The target, a phage tail protein: MFEEYLGVIKALGFQFTPENWNWCSGALIAINQNPGLFSLIGCQYDGDCRNSFGLPDLRGRIPVGYGMGPGLSPRALGERHGWPTRPITRDTLAAHSHSTSYNPAGGGNESETSVLVAETHGAAPAADGNYLAMRSNALGTATSGFTYVSAEEATTAGTVRLGGVATSGGGGGGFINEGLVVNEAGAFTPSLIDLTQPSLVVNYCICTEGLYPARS

The starting design, a 72-residue minibinder: SLGAELIELAPLSSRDPDLYEAVFEMDYEVPLQPPERIAAAFGLSDDFDIDNPYTKRKGDKRQLIVNLRRKQ

Here is the predicted structure of the unmutated complex.
Amino acid sequence: MFEEYLGVIKALGFQFTPENWNWCSGALIAINQNPGLFSLIGCQYDGDCRNSFGLPDLRGRIPVGYGMGPGLSPRALGERHGWPTRPITRDTLAAHSHSTSYNPAGGGNESETSVLVAETHGAAPAADGNYLAMRSNALGTATSGFTYVSAEEATTAGTVRLGGVATSGGGGGGFINEGLVVNEAGAFTPSLIDLTQPSLVVNYCICTEGLYPARS
Amino acid sequence: SLGAELIELAPLSSRDPDLYEAVFEMDYEVPLQPPERIAAAFGLSDDFDIDNPYTKRKGDKRQLIVNLRRKQ
């Protein structure tokens, strides 16, 4: 049996711990139970540094080298990072657009033109603000006479536009806010993104009884 | 029970009053049982969750140390 340095961590292919090794499963140990190991690892992984210290907890975690590699974040011994899942939030969405449709139900604005004709016989000359009226002679006396034709006769004879008629109002329809639909996309119930890498589980153990390493 | 003796049950942390350490001792030749079975044999499973087994050898004895968290 090879003796190992106290505090060495190894990946093992079997599920039990060899003599002098323990699982890296985050056990909290009273300092008096293993003061030698405490002198090496302190409470960098866990513990209150007064009564207890903790072993590493590598269950579901990938070990990472401590220090600061070029272009990488600094990593302290015992530091924990990462999440197995993350939500998508507004801050993490890429710029995107939605399809839209517009249905202005109820149609647009209509203009109306009406010509008001007085239901009495004429008694005044043309002047600003005067209305057309029924026929009268030059003395203001009501005369009989038709000033209309049937629609059939008008179609046969042809028509021209009456001068002086003006129309106000109308134009394009207004924007109907309720007619605009912004279509949604994506899942109805938001879910977490799974960030777990392809991985293979091994048994990480730490040497808890062994050779005390000399410090350089 | 199971060839083990409970030799210590004590609070493990002043900051976490629900956390305890139990130390079981057995002859080294006794096969190590799952910690949950040993804790159950000593009537601890009703009141505590058991986790984080730690073993060490003390002469002809083995000590099994477990973390116990009081159930809420």

The target site combines nonpolar Leu28, Ile29 and Ala30, polar Asn32, Gln33 and Asn34, and the acidic loop residues Glu19, Asp46, Asp48 and Glu209. All structures and binding effects here are computed, not measured. Each step alters the parent sequence, the best binder so far.

## Step 1: E21R, Y28F, Y54L

Binder Glu21 hydrogen-bonds to target Ala30's backbone, Tyr28 grazes target Glu19, and Tyr54 contacts target Asn22, Ile29, Asn34, Leu55 and Thr208. With these replacements, would binding remain the same?

No, predicted binding falls sharply, and no reliable pose emerges. Losing Tyr54's broad ring may contribute.

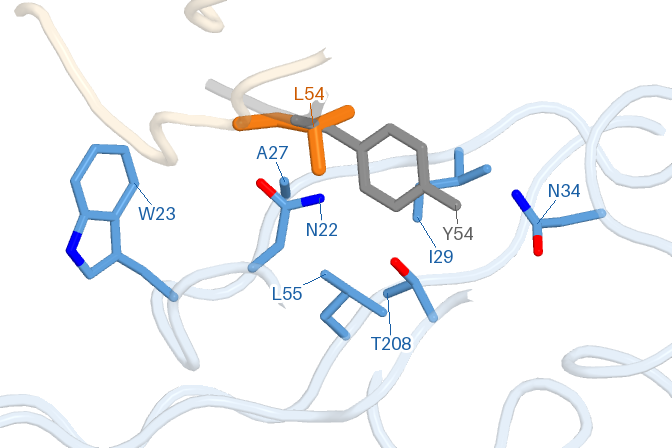
Y54L, old side chain gray and new orange, with target residues including Asn22, Ile29 and Asn34 in blue. Only one of the repeated predictions is pictured each time, with dashes for its possible hydrogen bonds; the description keeps to bonds found in a majority of the models.

## Step 2: S14D, N67E

Binder Ser14 brushes target Asp48 and Asn51, while Asn67 hydrogen-bonds to target Leu28's backbone. What happens when both become acidic?

Predicted binding deteriorates greatly, leaving the binder's placement uncertain. Aspartate may repel target Asp48, and glutamate cannot donate asparagine's hydrogen bond.

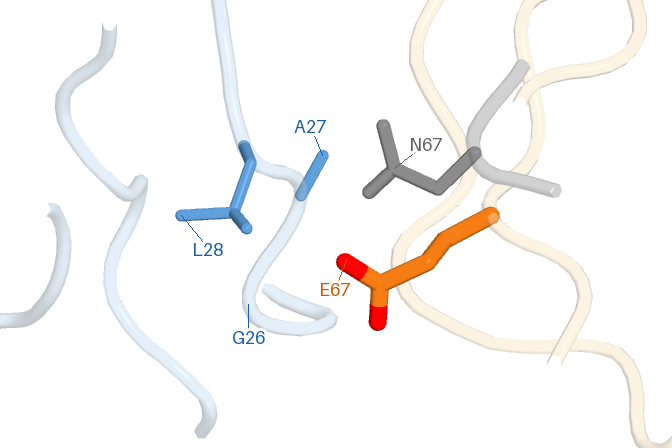
N67E beside target Gly26, Ala27 and Leu28.

## Step 3: L12F, Y28R, K56E

Binder Leu12 rests against target Leu28, Ala30 and Ser52, Tyr28 grazes target Glu19, and Lys56 hydrogen-bonds to target Gln33. Do these replacements leave binding intact?

No, modelled binding is severely impaired, with no dependable pose. Crowding at 12 or charge reversal at 56 could be responsible.

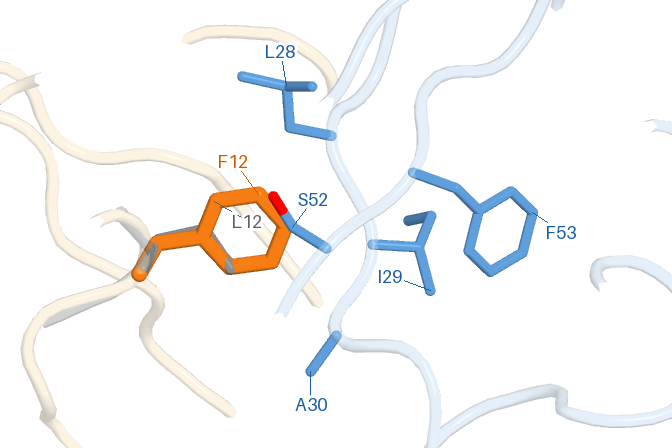
L12F laid onto the parent's pose, near target Leu28, Ala30 and Ser52.

## Step 4: Y54L, R57W

Binder Tyr54 lies against target Asn22 and Ile29, and Arg57 forms a salt bridge with target Glu19. Would these replacements strengthen the grip?

No, the predicted grip is far weaker and the pose unresolved. Both variants carrying Y54L fare badly, which suggests that tyrosine matters, though neither isolates it.

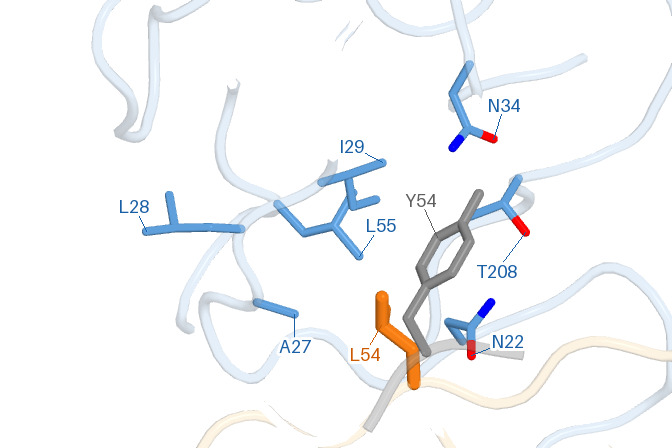
Y54L near target Asn22, Ile29, Asn34 and Thr208.

## Step 5: E21T, D51E, N67I

Binder Glu21 and Asn67 bond to the target backbone at Ala30 and Leu28 respectively, and Asp51 pairs with target Arg59. Suppose all three are replaced: what happens to binding?

It is predicted to improve greatly, and this becomes the parent sequence. Thr21 and Ile67 only skim the target, and Glu51 makes no lasting contact. Elsewhere, some contacts disappear, but binder Glu8 gains hydrogen bonds to target Asn32 and Gln33, and Leu12 reaches target Ile29, perhaps reflecting a better fit.

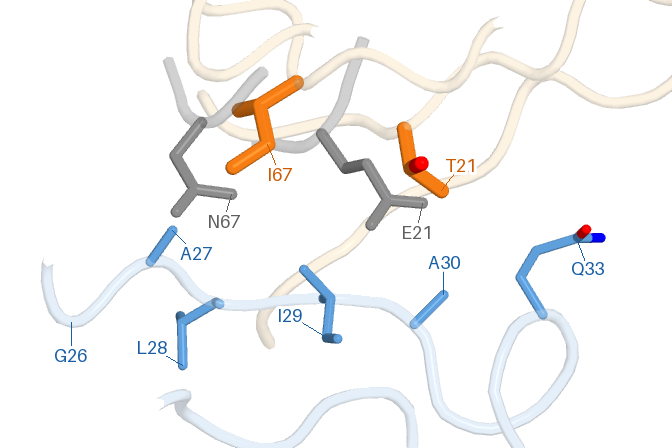
E21T and N67I near target Ala27, Leu28 and Ala30.

## Step 6: E51D, I67N

Binder Glu51 has no steady partner, and Ile67 skims target Ala27 and Leu28. If both revert, would binding remain the same?

No, predicted binding increases. Asp51 stays unpaired, but Asn67 regains its hydrogen bond to target Leu28's backbone, the likely benefit. This new parent sequence differs from the start only by E21T, so that replacement accounts for the net gain.

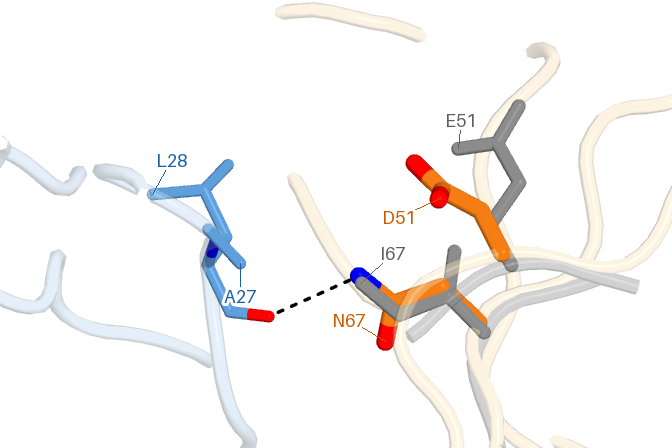
I67N and E51D, with target Ala27 and Leu28.

## Step 7: L12T, S14H

Binder Leu12 now nestles among target Leu28, Ile29, Ala30 and Ser52, and Ser14 hydrogen-bonds to target Asp48. What happens when the binder carries threonine and histidine here?

Computed binding deteriorates sharply. Both new residues make only glancing contact, the pose shifts, and binder Glu8 loses its hydrogen bonds. Threonine may be too small and polar, and histidine too bulky.

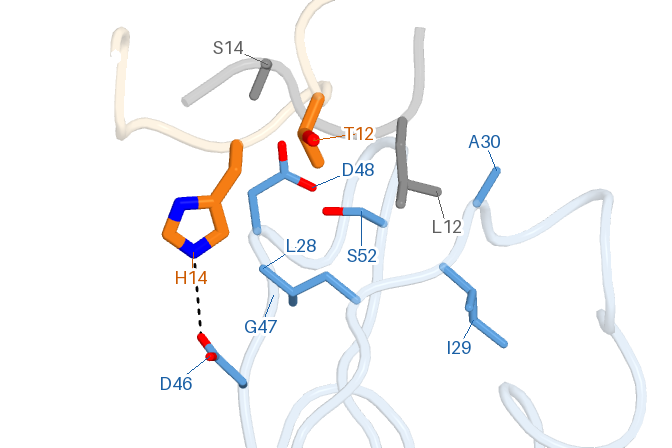
L12T and S14H near target Leu28, Asp48 and Ser52.

## Step 8: S13T, R15L

Binder Ser13 lightly touches target Leu28, Asp48 and Ser52. Arg15 forms a salt bridge with target Asp46 and bonds to target Gly47's backbone. Does replacing both leave binding intact?

Yes, predicted binding is essentially untouched, and the parent sequence stays. Thr13 meets target Leu28 and hydrogen-bonds to target Asp48 and Ser52, while Leu15 leans on target Gly47 and Asp48. These gains may offset losing arginine's polar contacts and binder Leu12's backbone bond to target Ser52.

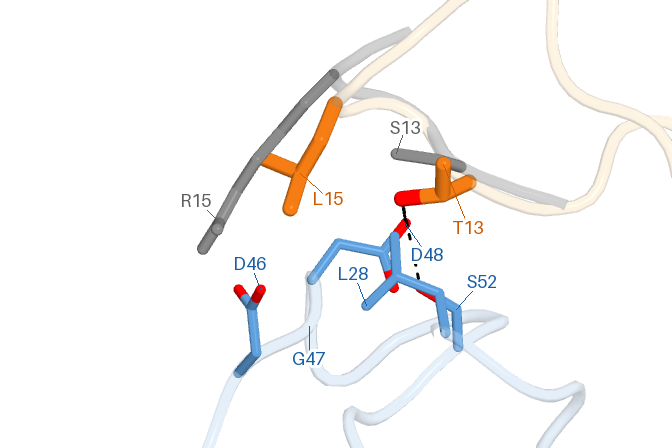
R15L and S13T near target Asp46, Asp48 and Ser52.

## Step 9: S13T, R15K

Again, binder Ser13 sits loosely by target Ser52, and Arg15 pairs with target Asp46. Would threonine with lysine strengthen the grip?

No, modelled binding stays roughly level, and neither is kept. Lys15 preserves the salt bridge, while Thr13's new bonds again accompany the loss of binder Leu12's backbone bond. Since leucine does about as well, the bridge seems dispensable here.

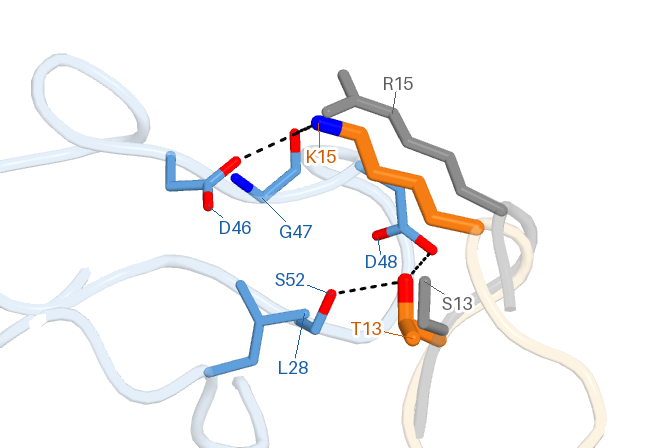
R15K and S13T near target Asp46, Gly47 and Ser52.

## Step 10: S14D, R15D

Binder Ser14 and Arg15 engage the target loop from Asp46 to Asp48. Suppose both become aspartate: how does binding respond?

It is expected to weaken greatly. Asp14 hydrogen-bonds to target Asn51 but sits close to target Asp48, and Asp15 loses the salt bridge. Repulsion between acidic loops is the likely cause.

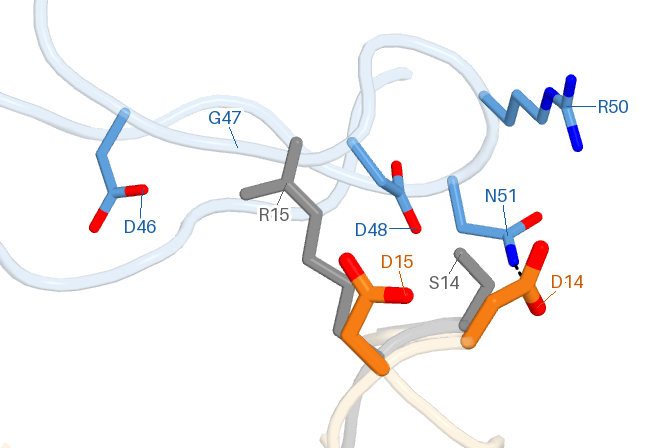
S14D and R15D near target Asp46, Asp48 and Asn51.

## Step 11: Y28F, N52L, K56R

Binder Tyr28 hydrogen-bonds to target Glu19, and Asn52 rests on target Ala27. Lys56 bonds to target Gln33 and Asn34 and pairs with target Glu209. With these replacements, would binding stay the same?

No, predicted binding drops steeply, although Arg56 keeps the salt bridge and Leu52 the packing. Phe28 cannot hydrogen-bond to target Glu19, and binder positions 54 and 56 both lose their bonds to target Asn34. Preserving charge and ring shape is apparently insufficient.

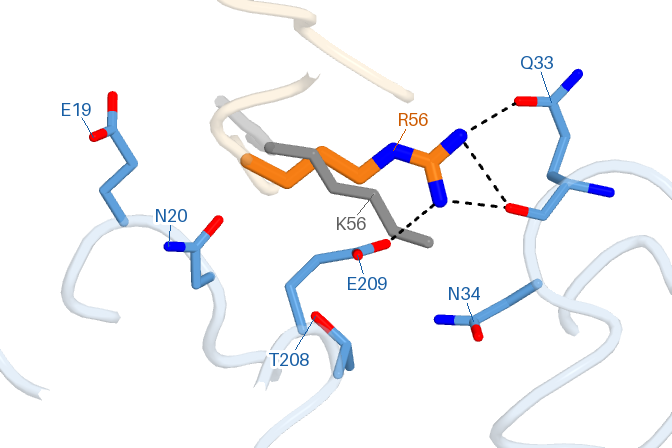
K56R near target Gln33, Asn34 and Glu209.

## Step 12: Y54I, K56L

Binder Tyr54 and Lys56 both hydrogen-bond to target Asn34. Do nonpolar replacements leave binding intact?

No, computed binding suffers heavily. The binder adopts a different pose, with both new residues against target Tyr212, suggesting that the original pair helps fix its position.

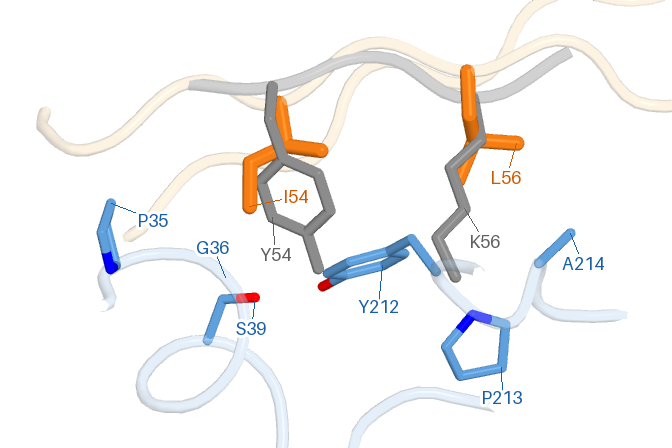
K56L and Y54I near target Tyr212 and Ala214, with the old binder laid onto the new pose.

## Step 13: R15K, N52H, K56A

Binder Arg15, Asn52 and Lys56 contact target Asp46, Ala27 and Glu209 respectively. Would these replacements tighten the grip?

No, the modelled grip is much weaker. His52 still rests on target Ala27, but Lys15 makes no salt bridge and Ala56 loses lysine's polar contacts. Because R15K is tolerated in step 9, K56A is a likelier cause, though N52H may contribute.

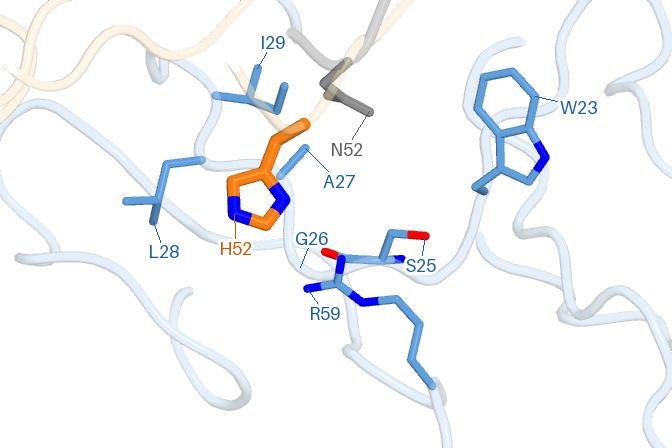
N52H near target Gly26, Ala27 and Arg59.

## Step 14: S14D, K56G

Binder Ser14 bonds to target Asp48, and Lys56 to target Gln33, Asn34 and Glu209. Suppose aspartate and glycine take their places: what follows?

Predicted binding weakens greatly. Asp14 hardly reaches target Asp48, and Gly56 has no steady partner, so both losses may matter.

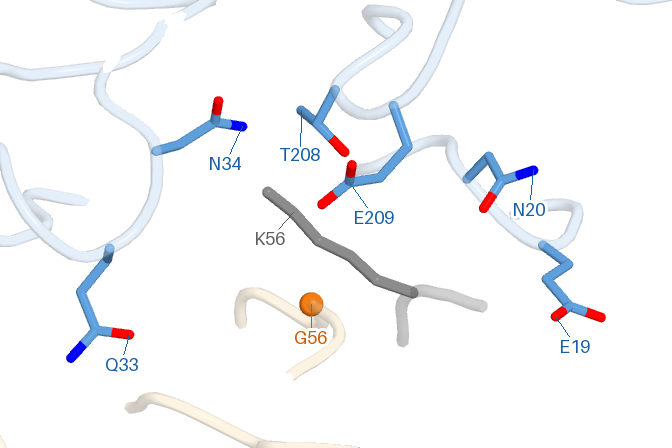
K56G near target Gln33, Asn34 and Glu209.

## Step 15: L19R, P53S, K56R

Binder Leu19 grazes target Leu28, Pro53 brushes target Thr17 and Trp23, and Lys56 pairs with target Glu209. What happens when all three change?

Predicted binding deteriorates severely, with no trustworthy pose to explain why. K56R again accompanies a loss, but is never tested alone.

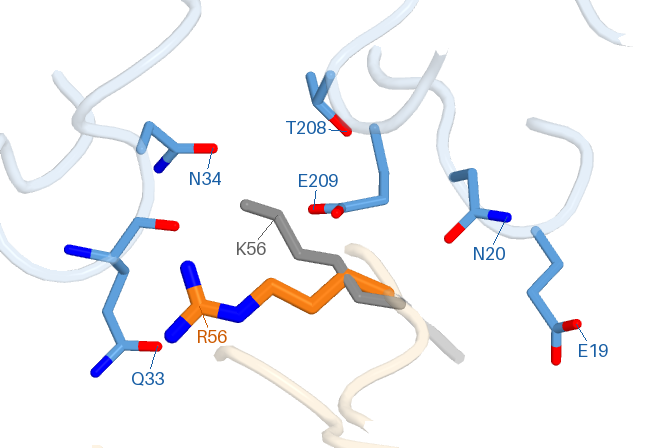
K56R laid onto the parent's pose, near target Gln33, Asn34 and Glu209.

## What the target wants

The best design overall comes from step 6: SLGAELIELAPLSSRDPDLYTAVFEMDYEVPLQPPERIAAAFGLSDDFDIDNPYTKRKGDKRQLIVNLRRKQ

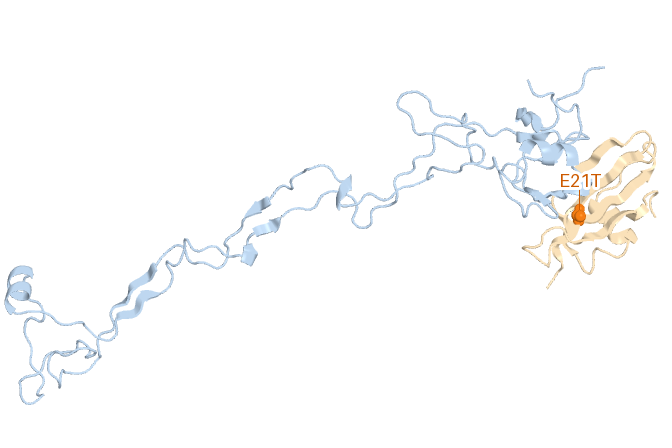
The final complex, target pale blue and binder pale orange, with the E21T side chain as orange spheres.

E21T alone makes predicted binding far better than at the start. Threonine's faint contact with target Ala30 does not explain this; a shorter, uncharged side chain may let its neighbours settle more closely.

The predictions favor binder Leu12 on the nonpolar patch from target Leu28 to Ala30, supported by hydrogen bonds from binder Glu8 and Asn67. Facing the target's acidic Asp46 to Asp48 loop, they favor small, neutral Ser14, while position 15 tolerates lysine or leucine alongside S13T. They also favor binder Tyr54 and Lys56, which both bond to target Asn34, with the ring supplying packing and the lysine pairing with target Glu209. Binder Lys58 also pairs with that glutamate, and binder Tyr28 and Arg62 engage target Glu19.

They disfavor acidic residues at binder positions 14 and 15, and replacing Leu12, Tyr54 or Lys56, even lysine with arginine. These cautions are inferred from replacements made in combination.